An aspartate in a loop of the target, a YfbM family protein from unclassified Roseateles, lay ringed by polar side chains from the CDRs of the starting nanobody (VHH). All structures and binding effects described here were predicted by computation, not measured at the bench.

Target sequence: MGLYASFRPIDEDTAQSLRDDPEAIERLYDEEEEIEDPADLGIVDVDKAWHGLHFLLSAIAEAAGAGEDAPLAQAVLGGDPVSEDEDVRVLDAAKVREIADALATITEDQLRQAFDPEAMAAADIYPDIWVRDGEEALDYLLHYFPALAGFYRATAASGRGALLSIG

Starting nanobody: QVQLVESGGGLVQAGDSLRLSCAASGLRFRLSTLGWFRQAPGREREFVASINMLGKTRYGTDSVKGRFAISRDNAKNTMYLQMNSLKPEDTAVYYCAARDMSNVLGNFQYWGQGTQVTVSS

A model of the two together, with the target as the first chain:
Amino acid sequence: MGLYASFRPIDEDTAQSLRDDPEAIERLYDEEEEIEDPADLGIVDVDKAWHGLHFLLSAIAEAAGAGEDAPLAQAVLGGDPVSEDEDVRVLDAAKVREIADALATITEDQLRQAFDPEAMAAADIYPDIWVRDGEEALDYLLHYFPALAGFYRATAASGRGALLSIG
Amino acid sequence: QVQLVESGGGLVQAGDSLRLSCAASGLRFRLSTLGWFRQAPGREREFVASINMLGKTRYGTDSVKGRFAISRDNAKNTMYLQMNSLKPEDTAVYYCAARDMSNVLGNFQYWGQGTQVTVSS
């Protein structure tokens, strides 16, 4: 059993509804079940890569002199929690555009340079495969990065915010 | 807001066992790395043990590793430290600590107030 991360575009009315009533998330999921292909709703799943991607992007931001508030550091685990367990978070449209712009500047070489299996193990980066799998684990992260960047680019182009969930 | 509250400390004799508890609220407990540190008077705080979201444990020294066991109960949002074969040098204030999954630097962000453990000879 694993922890997977999903990214959903949402408009402001939906974001406000979730802030007012956390149980509204169940209604959103019910409406999504009526659609045969989640990709038609702009939903992206990055599998178990989320924590590793967060590490790489945070390291790139730090190397550029930015802190944990930098757009890159918010791409995977940013946003405001909308539930008591904090597994669900929302980003407004302005923040989505800012993150999309930052992700568009990231090269594969930067991601490779940020990959540090020993540091990732020491920081307890899920699912703790980094030292064991080495370059294969890096290739796994590189496989999912375009999906993450593509989500933000498409969502920003539509002028929407984002709902981030881990579960 | 995050709160970590230790309990279970006290005065015991060398050779005794003691179990410390850390009750947590205000954080994503299941997705956090949890740890125990201790500080004896006049000494620097030292790492005792940690347990990550996968249940993987780490211990600060070999002398602790064989005698202490860290565990977590995600249903109760509580972390434990079982301390066996206690020695006078284990006398310290014990602190629980937590690190949220967004923190990639490996440092602990949240700290309890501490519970005193005193081991007499």
């Amino acid at each position: 059993m694993g922890l997977y991360a999903s990214f959903r575009p949402i408009d402001e009315d939906t974001a406000q509804s979730l802030r007012d009533d956390p149980e509204a998330i169940e209604r959103l999921y019910d409406e999504e079940e009526e659609i045969e292909d989640p990709a038609d709703l702009g939903i992206v799943d990055v599998d178990k890569a989320w924590h590793g991607l967060h590490f790489l992007l945070s390291a790139i931001a730090e190397a550029a002199g930015a802190g944990e508030d930098a757009p890159l550091a918010q791409a995977v685990l940013g946003g405001d929690p909308v539930s008591e367990d904090e597994d669900v978070r929302v980003l407004d449209a302005a923040k989505v555009r800012e993150i999309a712009d930052a992700l568009a500047t990231i090269t594969e070489d930067q991601l490779r340079q940020a990959f540090d299996p020993e540091a990732m193990a020491a920081a307890d980066i899920y699912p703790d495969i980094w030292v064991r799998d080495g370059e294969e684990a890096l290739d796994y992260l590189l496989h999912y990065f375009p999906a993450l960047a593509g989500f933000y680019r498409a969502t920003a182009a539509s002028g929407r915010g984002a709902l981030l969930s881990i579960g | 807001q995050v709160q970590l509250v230790e309990s279970g400390g006290g005065l015991v004799q060398a050779g005794d066992s003691l179990r410390l508890s850390c009750a947590a609220s205000g954080l994503r407990f299941r997705l956090s790395t949890l740890g125990w540190f201790r500080q004896a008077p006049g000494r620097e705080r030292e790492f005792v043990a940690s347990i990550n979201m996968l249940g993987k444990t780490r211990y600060g020294t070999d002398s602790v590793k064989g005698r202490f066991a860290i565990s977590r109960d995600n249903a109760k949002n509580t972390m434990y430290l079982q301390m066996n074969s206690l020695k006078p040098e284990d006398t310290a204030v014990y602190y629980c600590a937590a690190r949220d999954m967004s923190n990639v630097l490996g440092n602990f962000q949240y700290w309890g107030q501490g519970t005193q453990v005193t081991v007499s000879s």

With each chain numbered sequentially, not by an antibody scheme, that aspartate was D124. It formed hydrogen bonds with binder T33 and N52 and salt bridges with binder R58 and R99. CDR2 also covered target Y126, P127 and D128, while CDR3 lay along the helical target residues from W50 to S58. Each mutant was made from, and compared with, the best design so far, termed the template.

## Mutant 1: R28H+T33H+R99L

R28H+T33H+R99L was assessed, and the predicted effect was severely detrimental. In the template, binder R28 lay against target E86, while T33 and R99 both engaged target D124. The mutant could not be placed reliably, so its contacts were unknown. A weakened hold on D124 was a plausible cause, though no mutation was isolated. The template was kept.

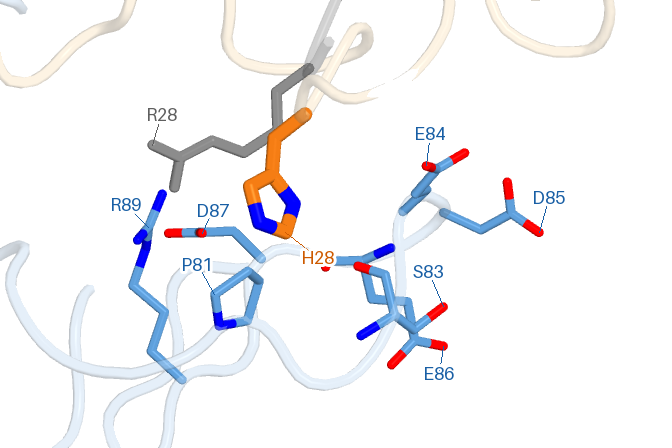
R28H near target E86, D87 and R89, with the old side chain gray, the new one orange and target residues blue. These views use one predicted model apiece and draw its polar contacts as dashes; the text goes by what most predictions agree on, which may be fewer bonds.

## Mutant 2: L54E+S102E+V104T

Introducing L54E+S102E+V104T was predicted to raise binding, and this mutant became the template. In CDR2, E54 retained the leucine's contact with target Y126 and P127 and added a hydrogen bond to the D128 backbone. In CDR3, E102 kept the backbone hydrogen bond to target H54, met L77 and formed a salt bridge with R89. Binder T104 stayed against target F55 but lost S58. The new polar contacts may have supplied the gain, but their shares could not be separated.

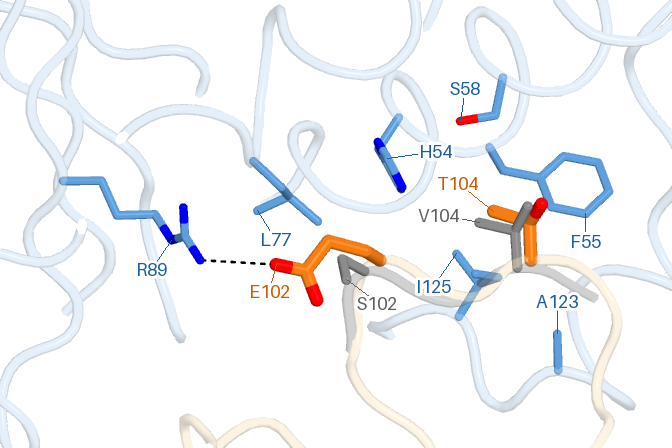
V104T and S102E with target H54, F55, S58, L77 and R89.

## Mutant 3: K56E

Were K56E made, recognition of the target was expected to continue essentially unaltered. This CDR2 charge reversal replaced a salt bridge to target D128 with a close approach of like charges, and binder R99 lost its hydrogen bond to the target A123 backbone. The contacts did not explain this tolerance, although solvent can screen surface charges. K56 was retained.

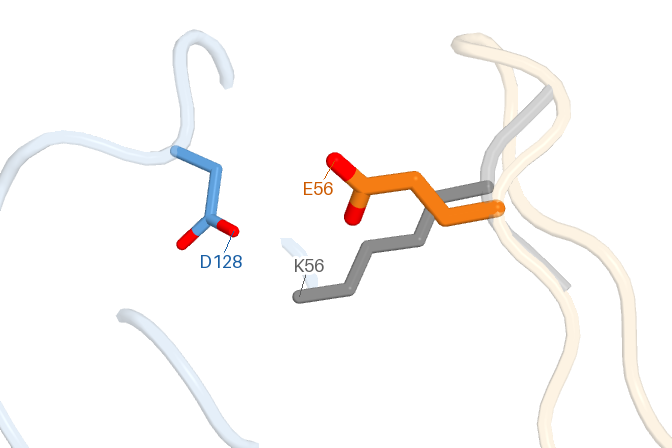
K56E beside target D128.

## Mutant 4: R58T+L105H+G106L

Bearing R58T+L105H+G106L, the binder was predicted to bind less strongly. Marginal CDR3 contacts became firmer, as H105 hydrogen-bonded to target E62 and L106 rested on A122. In CDR2, however, the short T58 lost the arginine's salt bridge to target D124 and its hydrogen bond to the A121 backbone. That loss may have outweighed the additions, and the mutant was set aside.

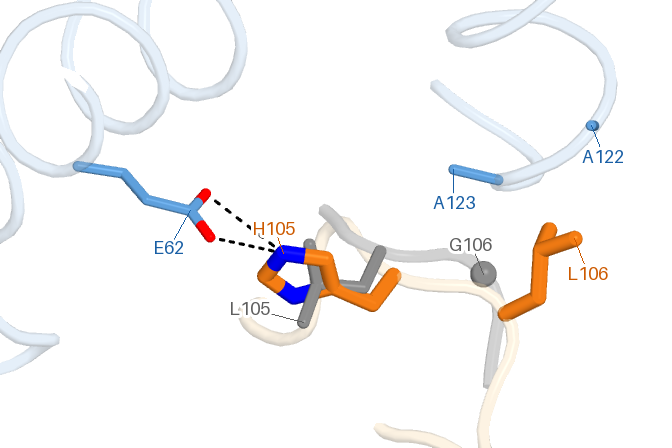
G106L and L105H with target E62, A122 and A123.

## Mutant 5: E54R+R58I+T104L

For E54R+R58I+T104L, the computed verdict was strongly detrimental. In the template, these positions had engaged target Y126 to D128, target A121 and D124, and target F55, respectively. No dependable arrangement emerged for the mutant. Removal of binder R58 was again a candidate cause, alongside the charge reversal at 54 and the added bulk at 104. None was carried forward.

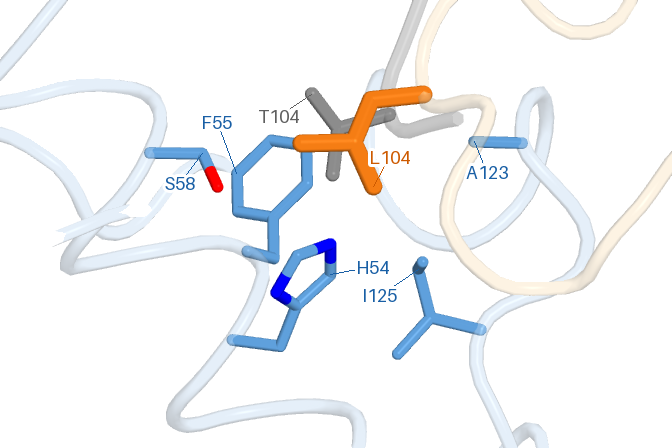
T104L among target H54, F55, S58, A123 and I125.

## Mutant 6: E54Y+R99G

Introducing E54Y+R99G lowered predicted binding sharply, and the template stood. Binder Y54 lay along target Y126, P127 and D128 and preserved the hydrogen bond to the D128 backbone, though binder K56 lost its salt bridge. In CDR3, G99 gave up the arginine's hold on target A123 and D124. The missing side chain, perhaps compounded by glycine's flexibility, seemed the likelier cause but was not tested alone.

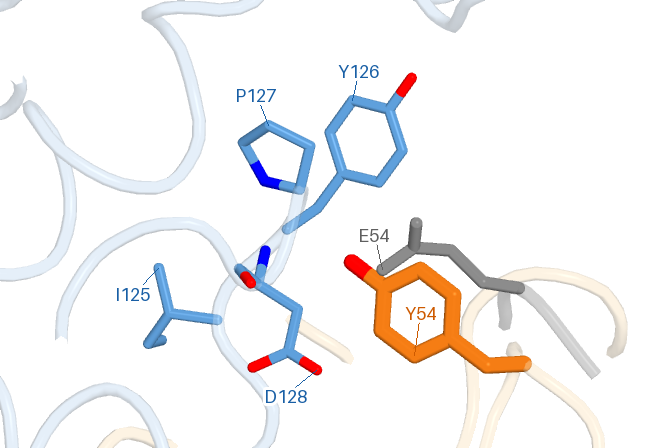
E54Y with target I125, Y126, P127 and D128.

## Mutant 7: L31E+R99F

With L31E+R99F, modelled recognition remained about the same. In CDR1, E31 lost the leucine's contact with target D87 and I166, and binder R30 lost its salt bridge to D87. Binder F99 could form no salt bridge but lay against target A123 and D124, suggesting that a large side chain covering these residues could stand in for arginine. Neither mutation was adopted.

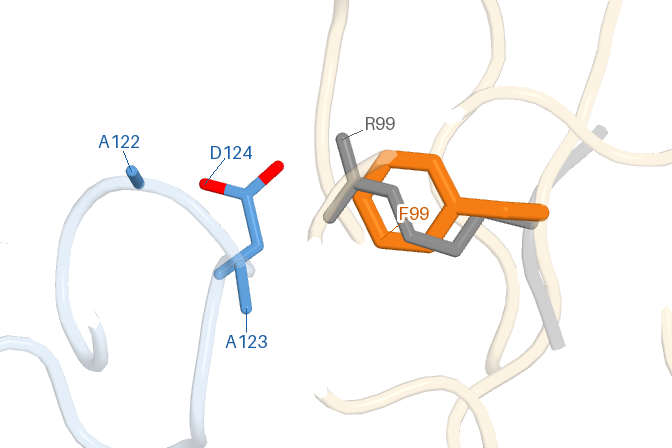
R99F with target A122, A123 and D124.

## Mutant 8: R58F

Carrying R58F, the binder was predicted to hold the target less strongly. The ring only grazed target D124, where arginine had formed a salt bridge while also bonding to the A121 backbone. Binder N52 lost its hydrogen bond to D124 as well. This single mutation suggested that position 58 contributed through polar interactions that aromatic bulk could not replace, and R58 was kept.

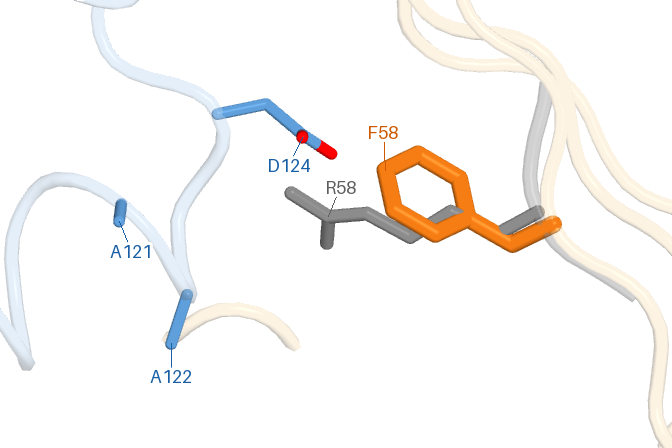
R58F with target A121, A122 and D124.

## Mutant 9: R99E

R99E was evaluated and predicted to be highly detrimental. The arginine had covered target A123 and paired with D124, whereas the mutant yielded no trustworthy complex. A carboxylate here would probably repel D124, a penalty that the neutral phenylalanine had avoided. The template retained R99.

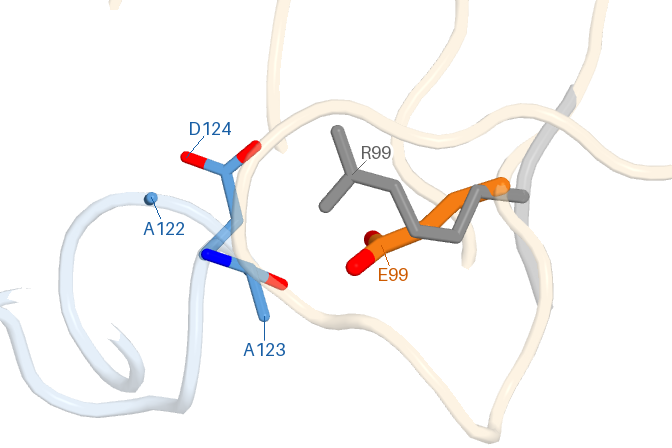
R99E, laid onto the template's pose, with target A122, A123 and D124.

## Mutant 10: L31I+E54K+R99N

Introducing L31I+E54K+R99N was expected to lower binding. Binder I31 contacted target W50 and I166 in place of D87 and I166, while K54 stayed on Y126 and bonded to the backbone of P127 instead of D128. The short N99 made no lasting contact, and binder K56 and R58 lost their salt bridges. New contacts from binder R28 to target L77 and from binder M101 to target H51 apparently did not compensate, and the template was unchanged.

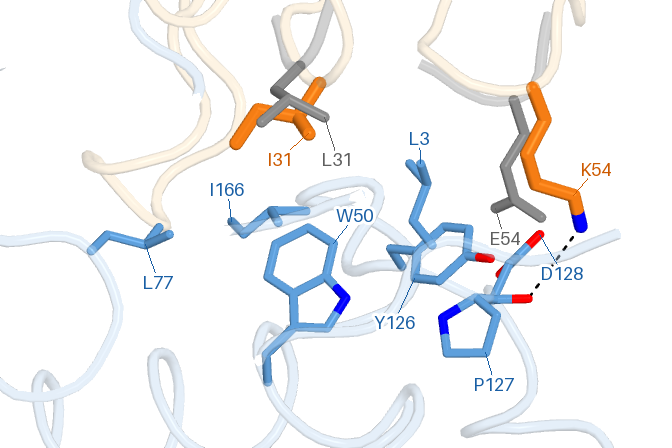
E54K and L31I with target W50, Y126, P127, D128 and I166.

## Mutant 11: M101A

Were M101A made, recognition was predicted to improve, and the mutation was carried forward. This CDR3 position gave up side-chain contact with target W50, L77 and I166 but kept its backbone hydrogen bond to H51. Binder L31 now reached target W50, and binder R28 lay against target L77 and bonded to its backbone. Trimming the methionine may have let CDR1 settle closer, offsetting the loss of binder E102's salt bridge to target R89 and binder R99's hydrogen bond to target A123.

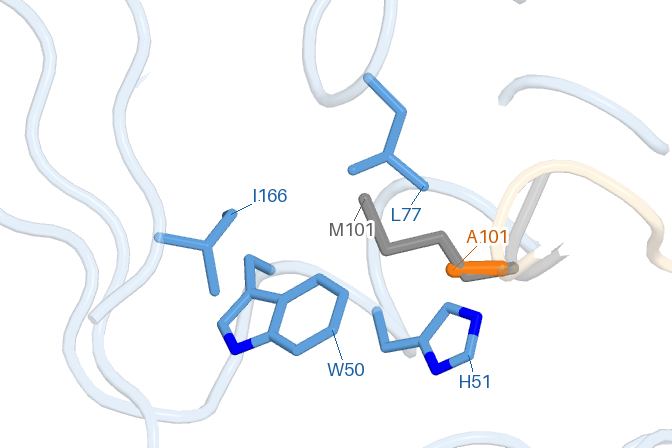
M101A with target W50, H51, L77 and I166.

## Mutant 12: E54M

Bearing E54M, the binder had about the same predicted affinity. Glutamate had touched target Y126 and bonded to the D128 backbone. Methionine instead spread across Y126, P127 and D128, while binder K56 lost its salt bridge. Broader packing appeared to balance the polar losses, and E54 remained.

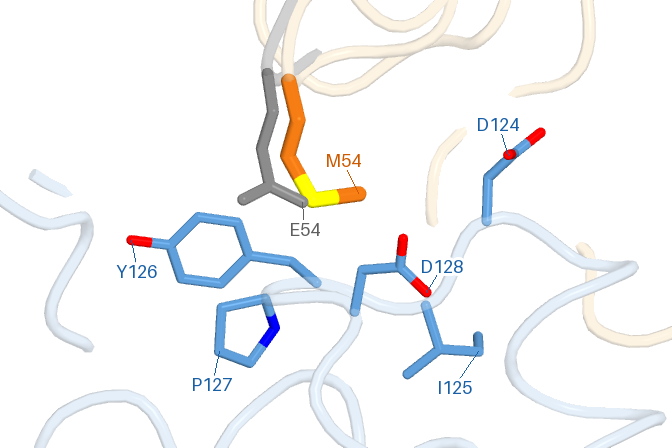
E54M beside the target loop from D124 to D128.

## Mutant 13: G26R+G106A

The computed verdict on G26R+G106A was that it was largely inconsequential. In CDR1, R26 merely brushed target E86, as glycine had. In CDR3, A106 turned a glancing contact with target A122 into a steady one, apparently too small an addition to matter. Both glycines were kept.

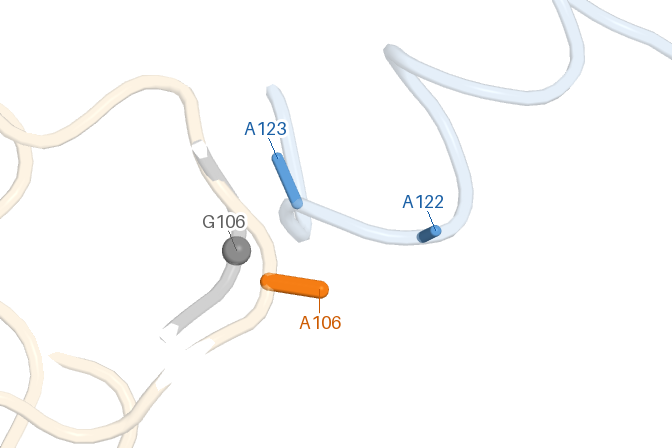
G106A with target A122 and A123.

## Mutant 14: S32A+E102S

Introducing S32A+E102S raised predicted binding, and this mutant became the template. CDR1 position 32 had no persistent target contact before or after. The restored S102 preserved the glutamate's backbone hydrogen bond to target H54 and its contact with L77, while binder T33 lost its packing against target D124 but stayed hydrogen-bonded to it. These contacts did not account for the gain, although glutamate may have been dispensable once its salt bridge had gone.

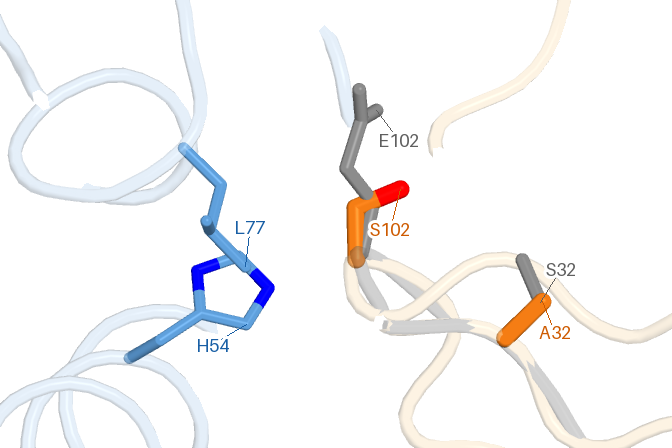
E102S and S32A with target H54 and L77.

## Mutant 15: M53F+E54L+S102G

With M53F+E54L+S102G, recognition was expected to deteriorate greatly. In CDR2, M53 had nestled among target L3, W50 and Y126, whereas F53 exchanged W50 for H51. Binder L54 lacked the bond to the target D128 backbone, G102 lost target L77, and N52 lost its hydrogen bond to target D124. The rigid ring may have shifted CDR2, but any of the mutations could have contributed. All were discarded.

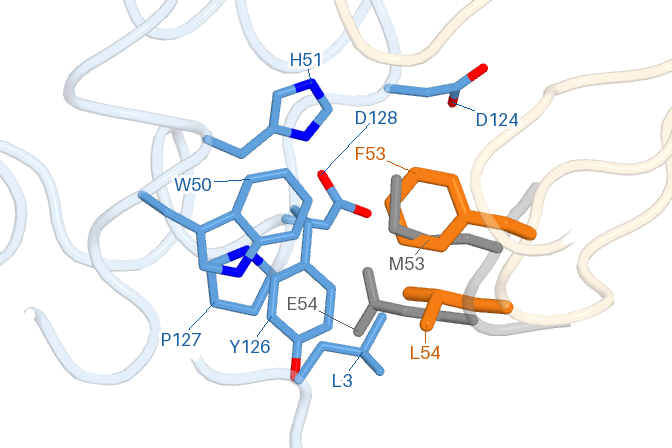
M53F and E54L with target L3, W50, H51, D124, Y126 and D128.

## Mutant 16: T104V

Carrying T104V, the binder was modelled to bind with little change in strength. Valine kept the contact with target F55 and regained S58, and binder R58 recovered its hydrogen bond to the target A121 backbone. The similar branched shapes of threonine and valine probably mattered more than the hydroxyl. T104 stayed in the template.

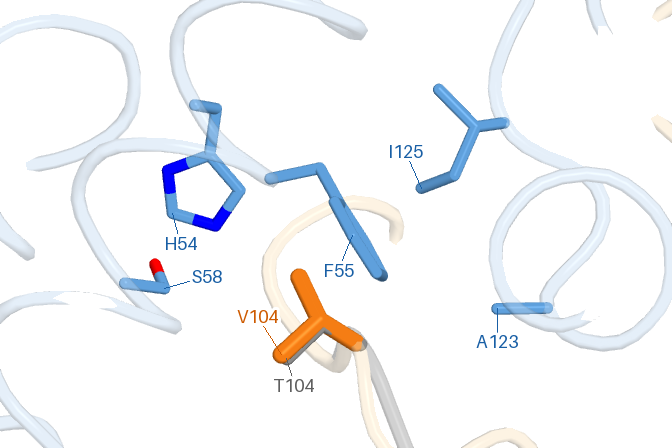
T104V with target H54, F55, S58, A123 and I125.

## Mutant 17: G26S+T33G+A101G

G26S+T33G+A101G was assessed, and the predicted effect was detrimental. Binder position 26 remained without steady contact, and G101 retained the backbone bond to target H51. Binder G33, however, lost the hydrogen bond to target D124, and binder M53 parted from target L3. These losses, or the flexibility of the new glycines, could have been responsible. The template was kept.

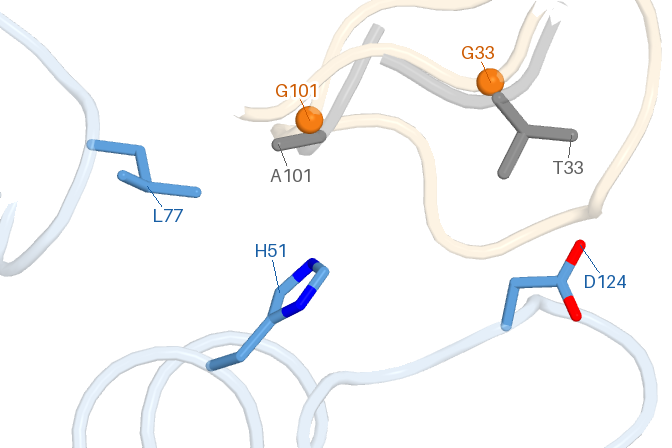
A101G and T33G with target H51, L77 and D124.

## Final design and preferences of the site

The best design overall was mutant 14, which differed from the start by S32A+L54E+M101A+V104T. It was predicted to bind far better than the starting nanobody, and its interface was modelled with confidence.

Final sequence: QVQLVESGGGLVQAGDSLRLSCAASGLRFRLATLGWFRQAPGREREFVASINMEGKTRYGTDSVKGRFAISRDNAKNTMYLQMNSLKPEDTAVYYCAARDASNTLGNFQYWGQGTQVTVSS

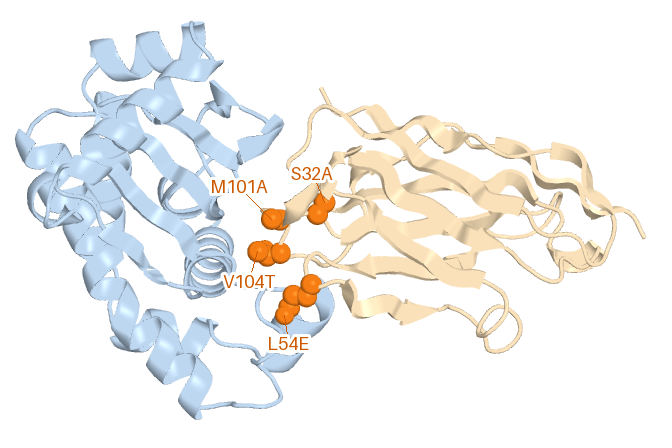
The whole final complex, with the target pale blue, the binder pale orange and side chains that differ from the start as orange spheres.

The predictions favored polar partners around target D124, with hydrogen bonds from binder T33 and N52 and a salt bridge from R99, which also covered target A123. Phenylalanine was tolerated at 99 alongside L31E. Arginine was preferred at binder position 58, since every mutant replacing it fared worse, although it made no steady contact in the final model.

On the nonpolar surface, the favored arrangement placed binder L31 against target W50 and I166, and the flexible binder M53 among target L3, W50 and Y126. Small CDR3 side chains sufficed: A101 and S102 bonded through their backbones to target H51 and H54, and either threonine or valine at 104 covered target F55. Binder position 54 accepted glutamate or methionine against target Y126, while the salt bridges from binder R30 and K56 appeared dispensable.

The predictions most clearly disfavored an acid at binder position 99, phenylalanine at 58 and methionine in place of alanine at 101. On the weaker evidence of combined mutations, they also argued against glycine, asparagine or leucine at 99, replacing T33, and an aromatic ring at 53.